# Fitting a nanobody to a patch of leucines and glutamates

How does a binder cover an oily patch with charged groups all around it? Nonpolar side chains gain from being shielded from water, while charged ones pay for losing it unless they find a partner. This site on a bacterial DUF4160 domain-containing protein poses both problems at once, with leucines from a strand and a helix lying among glutamates, lysines and an arginine.

The target sequence: MSPTVFRERGYRFFFFSLEEDRMHVHVRSAEGEAKFWLEPEVELAKNHRFSVQQLNQIQSIVEAHSDELKTTWRKHFKRRGS

The starting nanobody (VHH): QVQLVESGGGLVQAEGSLRLSCLVSGDIFFLSTLGWYRQAPGKQREFVARIIFTGRTKYADSVRGRFTISKDNSKKTLYLQMGSLQPEDTAVYYCRLDSEREYWGQGTQVTVSS

Backbone model:
Amino acid sequence: MSPTVFRERGYRFFFFSLEEDRMHVHVRSAEGEAKFWLEPEVELAKNHRFSVQQLNQIQSIVEAHSDELKTTWRKHFKRRGS
Amino acid sequence: QVQLVESGGGLVQAEGSLRLSCLVSGDIFFLSTLGWYRQAPGKQREFVARIIFTGRTKYADSVRGRFTISKDNSKKTLYLQMGSLQPEDTAVYYCRLDSEREYWGQGTQVTVSS
């Protein structure tokens, strides 16, 4: 199970990257799951079952935590690849 | 199947205006990040502008205030309104769609004469 970075408003935000170098965050709740890129900007990559309203909310949360997420990503994955 | 088709390029005099269009086939249009890049002869492809699904935009410093990116979800079309064009804006302009993977159009030539 991939470790949770944080939770907010019933969404769980976590990293999952076996072969992906591009910084991203996964988000999951009872209603669905999505993936957001963190570079070059916060960008929706994939959505499963979240509504546009939920995606707007998630976008704002990721943007508010963007610096923390990037810093945590670099610490978590810095030694895995070059 | 996702396809991107640019149009609207051409020859224009300095200080002129041009509007580029990019028609996107596929249901992923309205949630994807859409953008414009350009490549002048002998240079690397460079960022021009992008718009995310919320409608928020970003521009390269060199085009800020002169170019406007927009989209029409009902027509699945991305636009670039280019104003105050200069010879330095001469390039092939490419439409980009980014989702799980990156898609590019074939490009449209913009030539600005002095």

Every structure and binding effect described here is a computed prediction, and nothing has been measured. Residues are numbered sequentially along each chain, not by an antibody scheme.

In the starting model, the binder's Leu31 and Phe53 rest against the target's Leu44 and Leu55. The binder's Arg50 and Lys58 form salt bridges with target Glu41, and its Arg56 pairs with target Glu63. In CDR3, Ser99 and Glu100 make hydrogen bonds involving the backbone with target Trp37 and Ala45, respectively. Each round mutates the incumbent, the best design so far, and is judged against it.

## CDR1, CDR2 and the leucine patch

Round 1. The binder's Phe30, in CDR1, only grazes target Val52. What happens when Phe30Ala removes its ring?

Prediction: The variant comes out ahead and becomes the incumbent. Ala30 has no lasting contact with the target. The ring probably contributed little, and a small residue may let the loop settle more easily, though the contacts alone do not explain the gain.

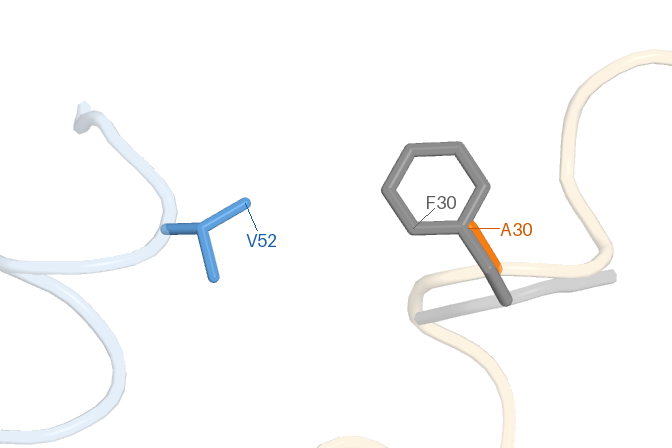
Phe30Ala beside target Val52, with the old side chain in gray, the new one in orange and target residues in blue. The close-ups each come from a single predicted structure, whose polar contacts are dashed; the text goes by what most predictions agree on, which may be fewer bonds.

Round 2. Phe53, in the binder's CDR2, lies against target Leu44, Leu55, Asn56 and Gln59. How does Phe53Leu, which keeps the position nonpolar, fare?

Prediction: Computed affinity falls sharply, and Phe53 stays. The variant cannot be placed reliably on the target. A likely reason is that a smaller, branched side chain cannot span strand and helix as the flat ring does.

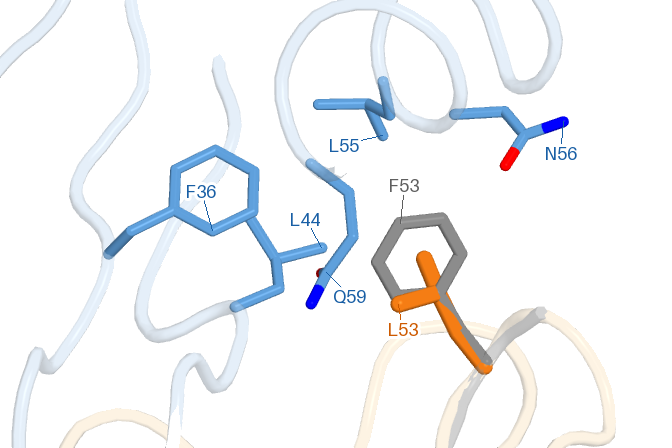
Phe53Leu laid onto the earlier design's pose, with target Leu44, Leu55, Asn56 and Gln59.

Round 3. The binder's Leu31, in CDR1, nestles against target Leu44 and Leu55. What does the opposite exchange, Leu31Phe, do here?

Prediction: It is expected to weaken binding greatly, so Leu31 remains. No dependable bound arrangement emerges. The space beside the target's leucines may suit the shape of leucine better than that of a rigid ring.

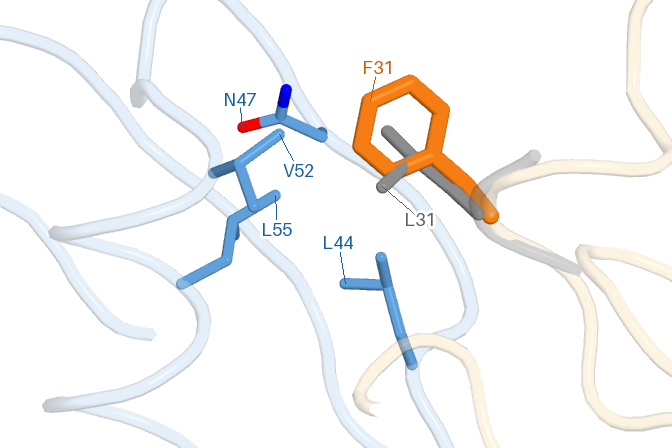
Leu31Phe among target Leu44, Asn47, Val52 and Leu55.

Round 4. Binder Phe53 covers the leucine patch, while Glu100 in CDR3 shares a backbone hydrogen bond with target Ala45 and lies along target Lys46 in a salt bridge. What comes of Phe53Tyr + Glu100Trp?

Prediction: The pair comes out far behind and is dropped. The model finds no convincing way to dock it. Tyrosine may push a hydroxyl into nonpolar surroundings, and tryptophan cannot form a salt bridge, but the two effects cannot be separated.

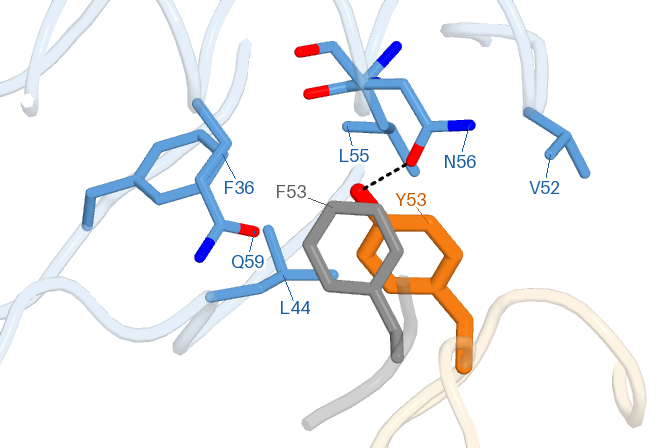
Phe53Tyr with target Phe36, Leu44, Val52, Leu55, Asn56 and Gln59.

## The charged edge at target Arg22, Glu41 and Glu43

Round 5. Binder Asp98, in CDR3, forms a salt bridge with target Arg22 but also sits near the negative charge of target Glu43. Which way does the neutralizing Asp98Asn tip the balance?

Prediction: Modelled affinity rises, and Asn98 joins Ala30 in the incumbent. The amide rests against Glu43 and hydrogen-bonds to it. Turning a repulsion into a hydrogen bond appears to be worth more than the lost bridge to Arg22.

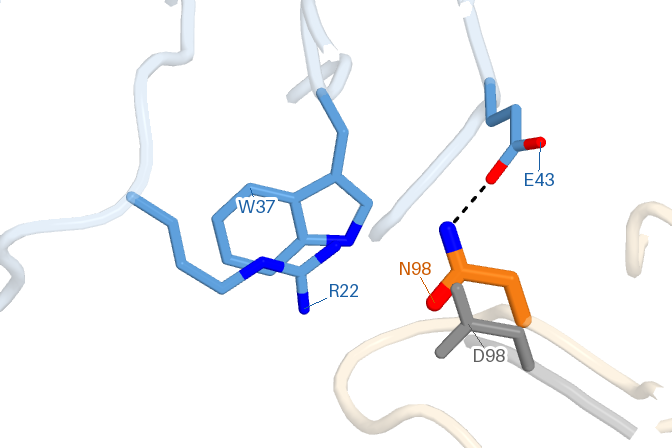
Asp98Asn with target Arg22, Trp37 and Glu43.

Round 6. The binder's Asn98 now leans on target Glu43 through that hydrogen bond. What if Asn98Phe puts an aromatic ring there?

Prediction: Computed affinity drops steeply, and the incumbent keeps Asn98. The variant has no trustworthy placement on the target. Plausibly, a bulky ring crowds the nearby charges and screens them from water while offering no polar partner.

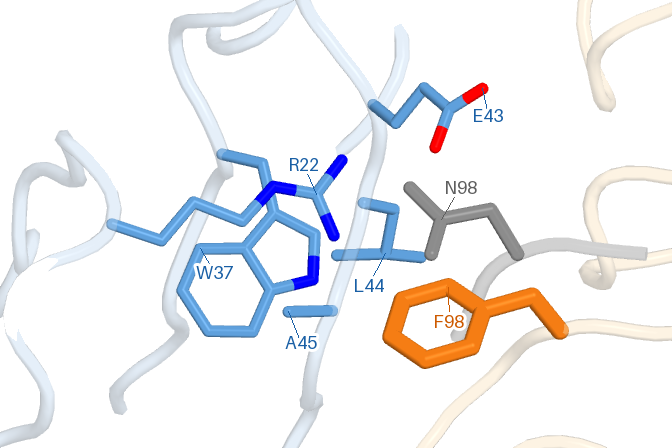
Asn98Phe with target Arg22, Trp37, Glu43, Leu44 and Ala45.

Round 7. Lys58, in the binder's CDR2, pairs its charge with target Glu41. How does Lys58Asn compare?

Prediction: The mutation is expected to weaken binding, and Lys58 stays. Asn58 makes no consistent contact with the target, probably because it has neither the reach nor the charge to engage Glu41.

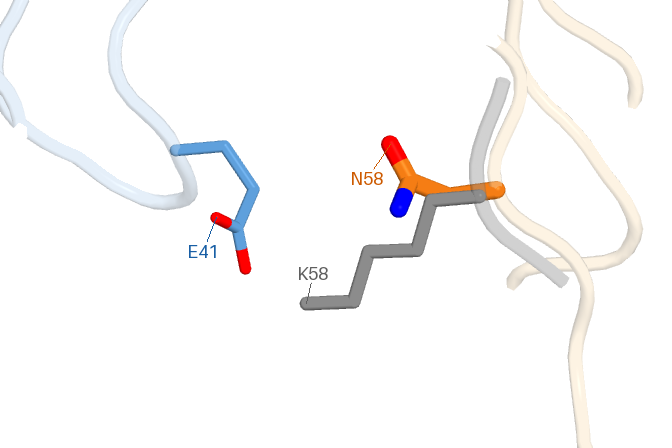
Lys58Asn and target Glu41.

Round 8. In CDR3, Asn98 hydrogen-bonds to target Glu43, while Glu102 has no regular partner on the target. Where does Asn98Gly + Glu102Asp land?

Prediction: It comes out ahead, and both mutations enter the incumbent. Gly98 just brushes target Glu43 and Leu44, and Asp102 sits near the like charge of Glu43. These contacts do not account for the gain. Glycine may relieve crowding or allow a better loop shape, but neither mutation can be credited alone.

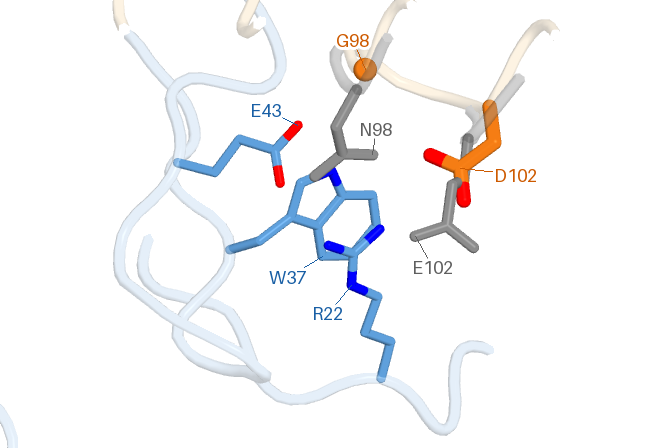
Asn98Gly + Glu102Asp with target Arg22, Trp37 and Glu43.

Round 9. The binder's Ile52, in CDR2, makes only glancing contact with target Glu41 and Gln59. What does the larger side chain of Ile52Phe bring?

Prediction: Modelled affinity falls, so Ile52 is retained. Phe52 and binder Lys58 both press against Glu41, but binder Leu31 loses its contact with target Leu44. The ring may shift the nanobody, trading good nonpolar packing for a poorly matched contact with an acid.

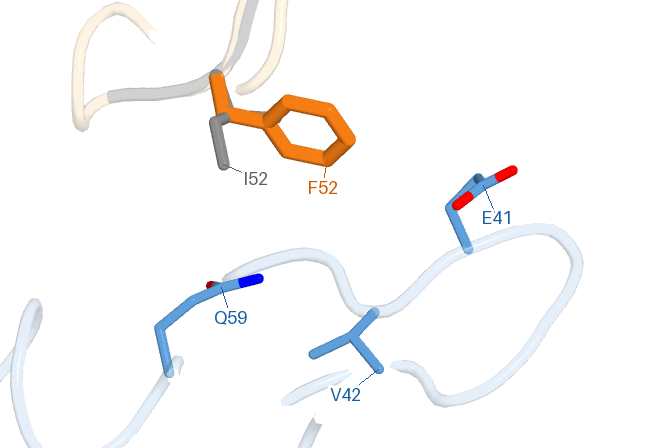
Ile52Phe with target Glu41, Val42 and Gln59.

Round 10. Binder Gly98 scarcely reaches target Glu43 and Leu44. What follows when Gly98Arg adds a long, positive side chain?

Prediction: Computed affinity is about level, and Gly98 stays. Arg98 forms a salt bridge with Glu43 but approaches the positive target Arg22. The binder's Arg96 gives up those same interactions, and its Glu100 gains a bridge to target Lys35. One arginine seems largely to stand in for the other.

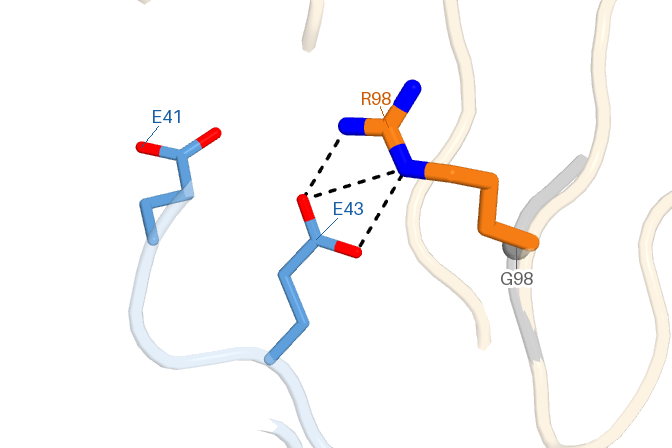
Gly98Arg with target Glu41 and Glu43.

## The leucine patch and the CDR3 flank

Round 11. Binder Leu31 still sits against target Leu44 and Leu55. How does the patch respond to Leu31Tyr?

Prediction: The variant comes out behind and is set aside. Tyr31 keeps contact with both leucines and also reaches target Val52. Touching more of the target need not mean fitting it better, and the ring's bulk may cost more than the added contact returns.

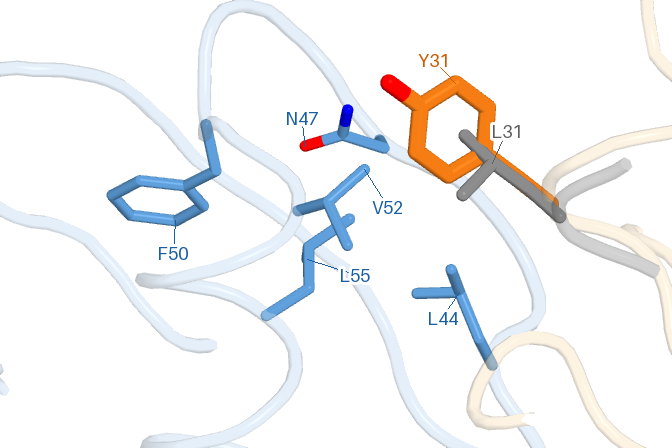
Leu31Tyr among target Leu44, Asn47, Phe50, Val52 and Leu55.

Round 12. Asp102, in the binder's CDR3, lies near the similarly charged target Glu43. What is the effect of removing its charge with Asp102Ser?

Prediction: Expected binding hardly changes, and the incumbent stands. Ser102 has no persistent target contact. Elsewhere, binder Glu100 gains a salt bridge with target Lys46, while binder Lys58 loses its bridge to target Glu41. These shifts may offset one another, or the repulsion may have been mild to begin with.

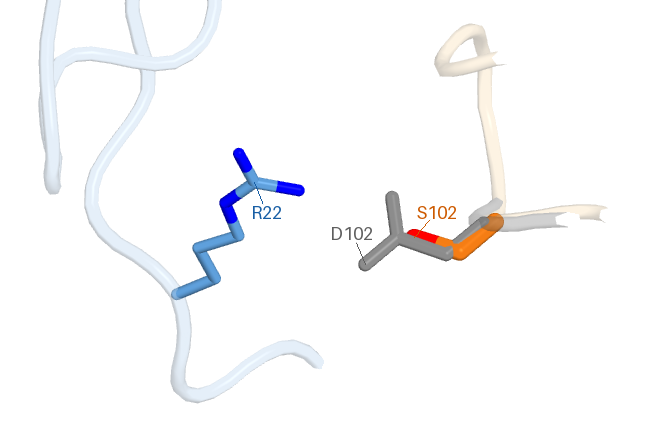
Asp102Ser and target Arg22.

Round 13. Binder Leu31 meets the target's leucines, and Arg96 in CDR3 bridges to target Glu43 while lying near target Arg22. What does Leu31Phe + Arg96Met do?

Prediction: Modelled affinity falls a long way, and neither mutation is kept. No reliable complex emerges. Methionine removes the repulsion from Arg22 along with the attraction to Glu43, but Phe31 has already fared badly in an earlier background, so this round alone cannot divide the blame.

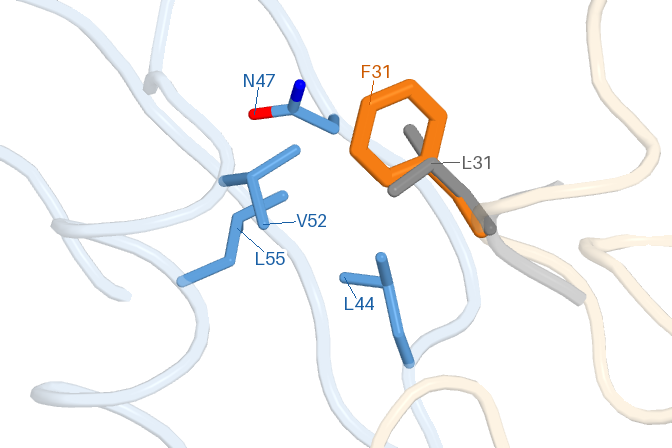
Leu31Phe with target Leu44, Asn47, Val52 and Leu55.

Round 14. With binder Arg96 paired to target Glu43, and Gly98 lightly touching target Glu43 and Leu44, how does Arg96Lys + Gly98Leu turn out?

Prediction: The pair is expected to weaken binding and is not carried forward. Lys96 makes no stable target contact, while Leu98 lies against target Arg22, Trp37 and Glu43. Binder Arg50 picks up a bridge to Glu43, and Lys58 settles against target Glu41. Covering charges with leucine may be costly, as suspected for Phe98, though losing Arg96 could matter too.

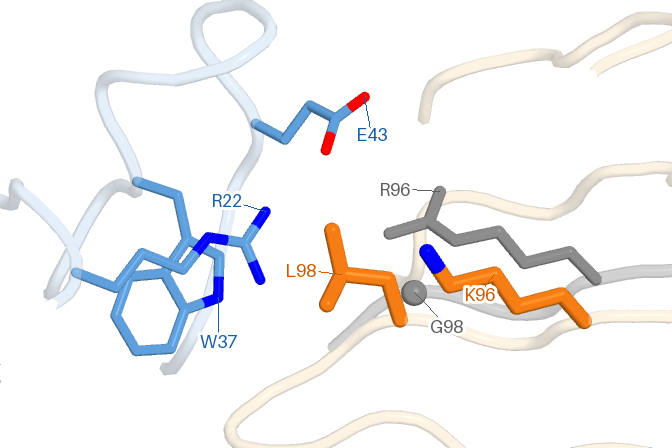
Arg96Lys + Gly98Leu with target Arg22, Trp37 and Glu43.

Round 15. The incumbent has acquired Gly98 and Asp102 since round 3, and its Leu31 still contacts target Leu44 and Leu55. What does Leu31Phe alone do in this setting?

Prediction: Computed affinity falls, and Leu31 stays. This time the ring is placed against target Leu44, Val52 and Leu55, much as tyrosine was, again suggesting a poorer fit. Round 13 has the same parent and a larger loss, which implies that Arg96Met does harm of its own, at least alongside Phe31.

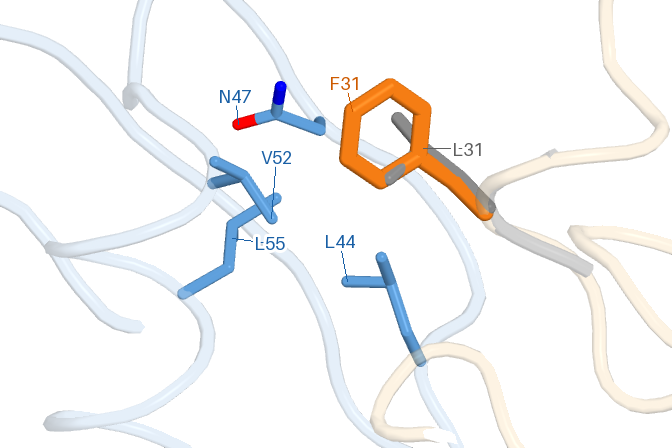
Leu31Phe beside target Leu44, Asn47, Val52 and Leu55.

Round 16. Binder Asp102 remains close to the negative charge of target Glu43. How does the neutral, branched side chain of Asp102Thr compare?

Prediction: The two designs come out roughly even, so Asp102 is kept. Like serine, Thr102 finds no steady partner on the target. The position appears indifferent among these small polar residues.

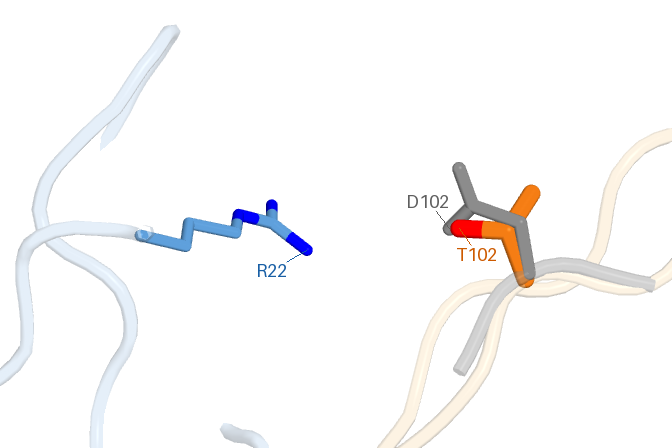
Asp102Thr and target Arg22.

Round 17. Binder Leu31 rests on target Leu44 and Leu55, while Ile52 skims target Glu41 and Gln59. What results from Leu31Ile + Ile52Thr?

Prediction: The variant finishes behind the incumbent and is discarded. Ile31 touches Leu44 but no longer Leu55, Thr52 has no sustained target contact, and binder Lys58 loses its bridge to Glu41. Branching closer to the backbone may keep isoleucine from spanning the patch, although either mutation could cause the loss.

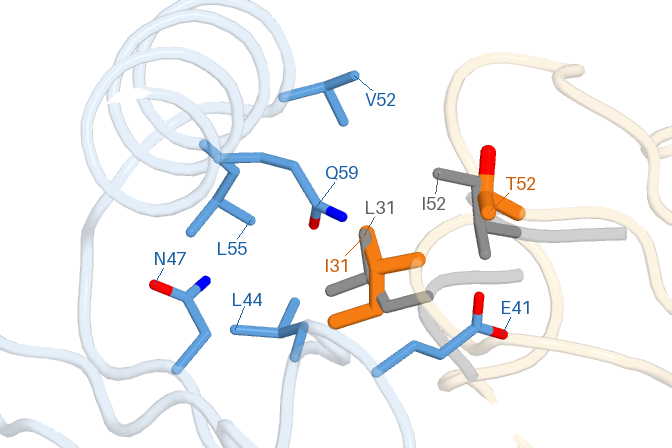
Leu31Ile + Ile52Thr with target Glu41, Leu44, Leu55 and Gln59.

## The base of CDR2 and the target's glutamates

Round 18. The binder's Arg50, in CDR2, lies against target Glu41 and forms a salt bridge with it. What changes with Arg50Lys, which keeps the charge?

Prediction: The mutation is expected to strengthen binding, and Lys50 enters the incumbent. It bridges to both Glu41 and Glu43, while binder Arg96 lets go of Glu43. Binder Thr54 now meets target Gln59, and Glu100 gains a bridge to target Lys35 and closer contact with target Ala45. Lysine's compact charged tip may fit between the glutamates better, letting the wider interface settle.

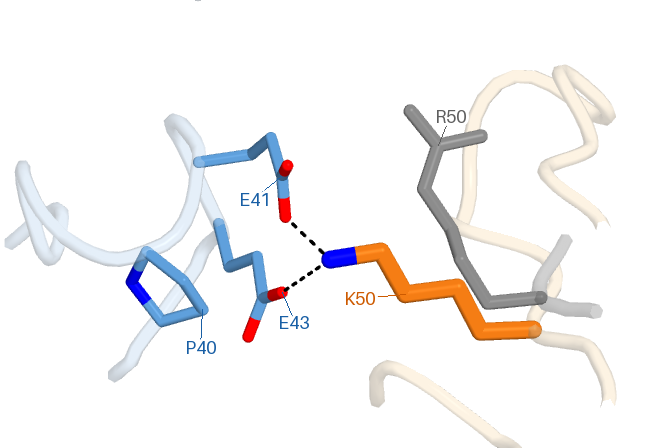
Arg50Lys with target Pro40, Glu41 and Glu43.

Round 19. Binder Lys50 now pairs with target Glu41 and Glu43. What happens when Lys50Trp offers them a broad aromatic surface?

Prediction: Modelled affinity falls heavily, and Lys50 stays. Trp50 lies against Glu41, but the salt bridges from this position are gone, as are the new contacts of binder Thr54 and Glu100. Binder Arg96 returns to Glu43, and Asp102 again sits near that acid. Lost charge and added bulk probably both contribute.

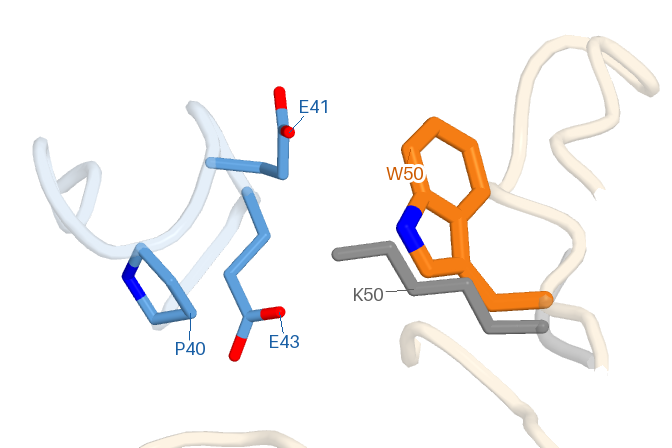
Lys50Trp with target Pro40, Glu41 and Glu43.

## The whole interface

The best design is the incumbent from round 18, which carries Phe30Ala + Arg50Lys + Asp98Gly + Glu102Asp. It comes out far ahead of the starting nanobody in the prediction, and its interface is modelled with confidence.

Its sequence: QVQLVESGGGLVQAEGSLRLSCLVSGDIFALSTLGWYRQAPGKQREFVAKIIFTGRTKYADSVRGRFTISKDNSKKTLYLQMGSLQPEDTAVYYCRLGSERDYWGQGTQVTVSS

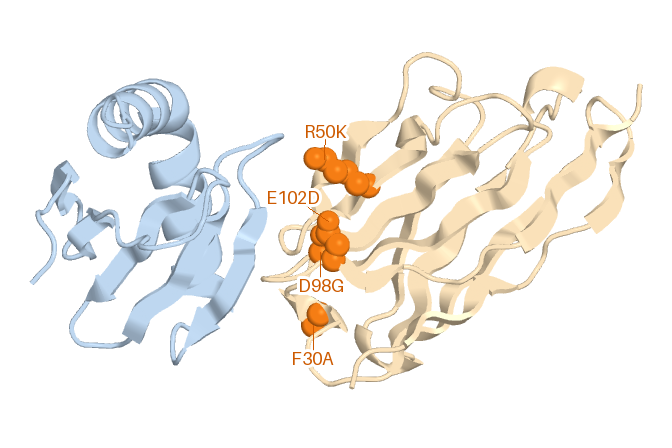
The final complex, with the target in pale blue, the binder in pale orange and the side chains that differ from the start as orange spheres.

What, then, does this target want? Over its Leu44 and Leu55, the predictions favor leucine at binder position 31 and phenylalanine at 53. Shape seems to matter as much as oiliness, since rings at 31 and leucine at 53 all lower predicted affinity. Beside this core, alanine is preferred to phenylalanine at 30.

Facing target Glu41 and Glu43, the predictions favor positive side chains, with lysine ahead of arginine at binder position 50 and ahead of asparagine at 58. The final model also pairs binder Arg56 with target Glu63, Ser99 with target Trp37, and Glu100 with target Lys35, Ala45 and Lys46, though no single mutation tests these contacts.

In CDR3, the best design has glycine at 98, with arginine about equal, and position 102 accepts aspartate, serine or threonine. Arg96 is worth keeping, on the limited evidence of paired mutations. The predictions argue against an acid at binder position 98, next to target Glu43, and against bulky aromatic side chains at 50, 52 or 98, where the binder faces the target's charges.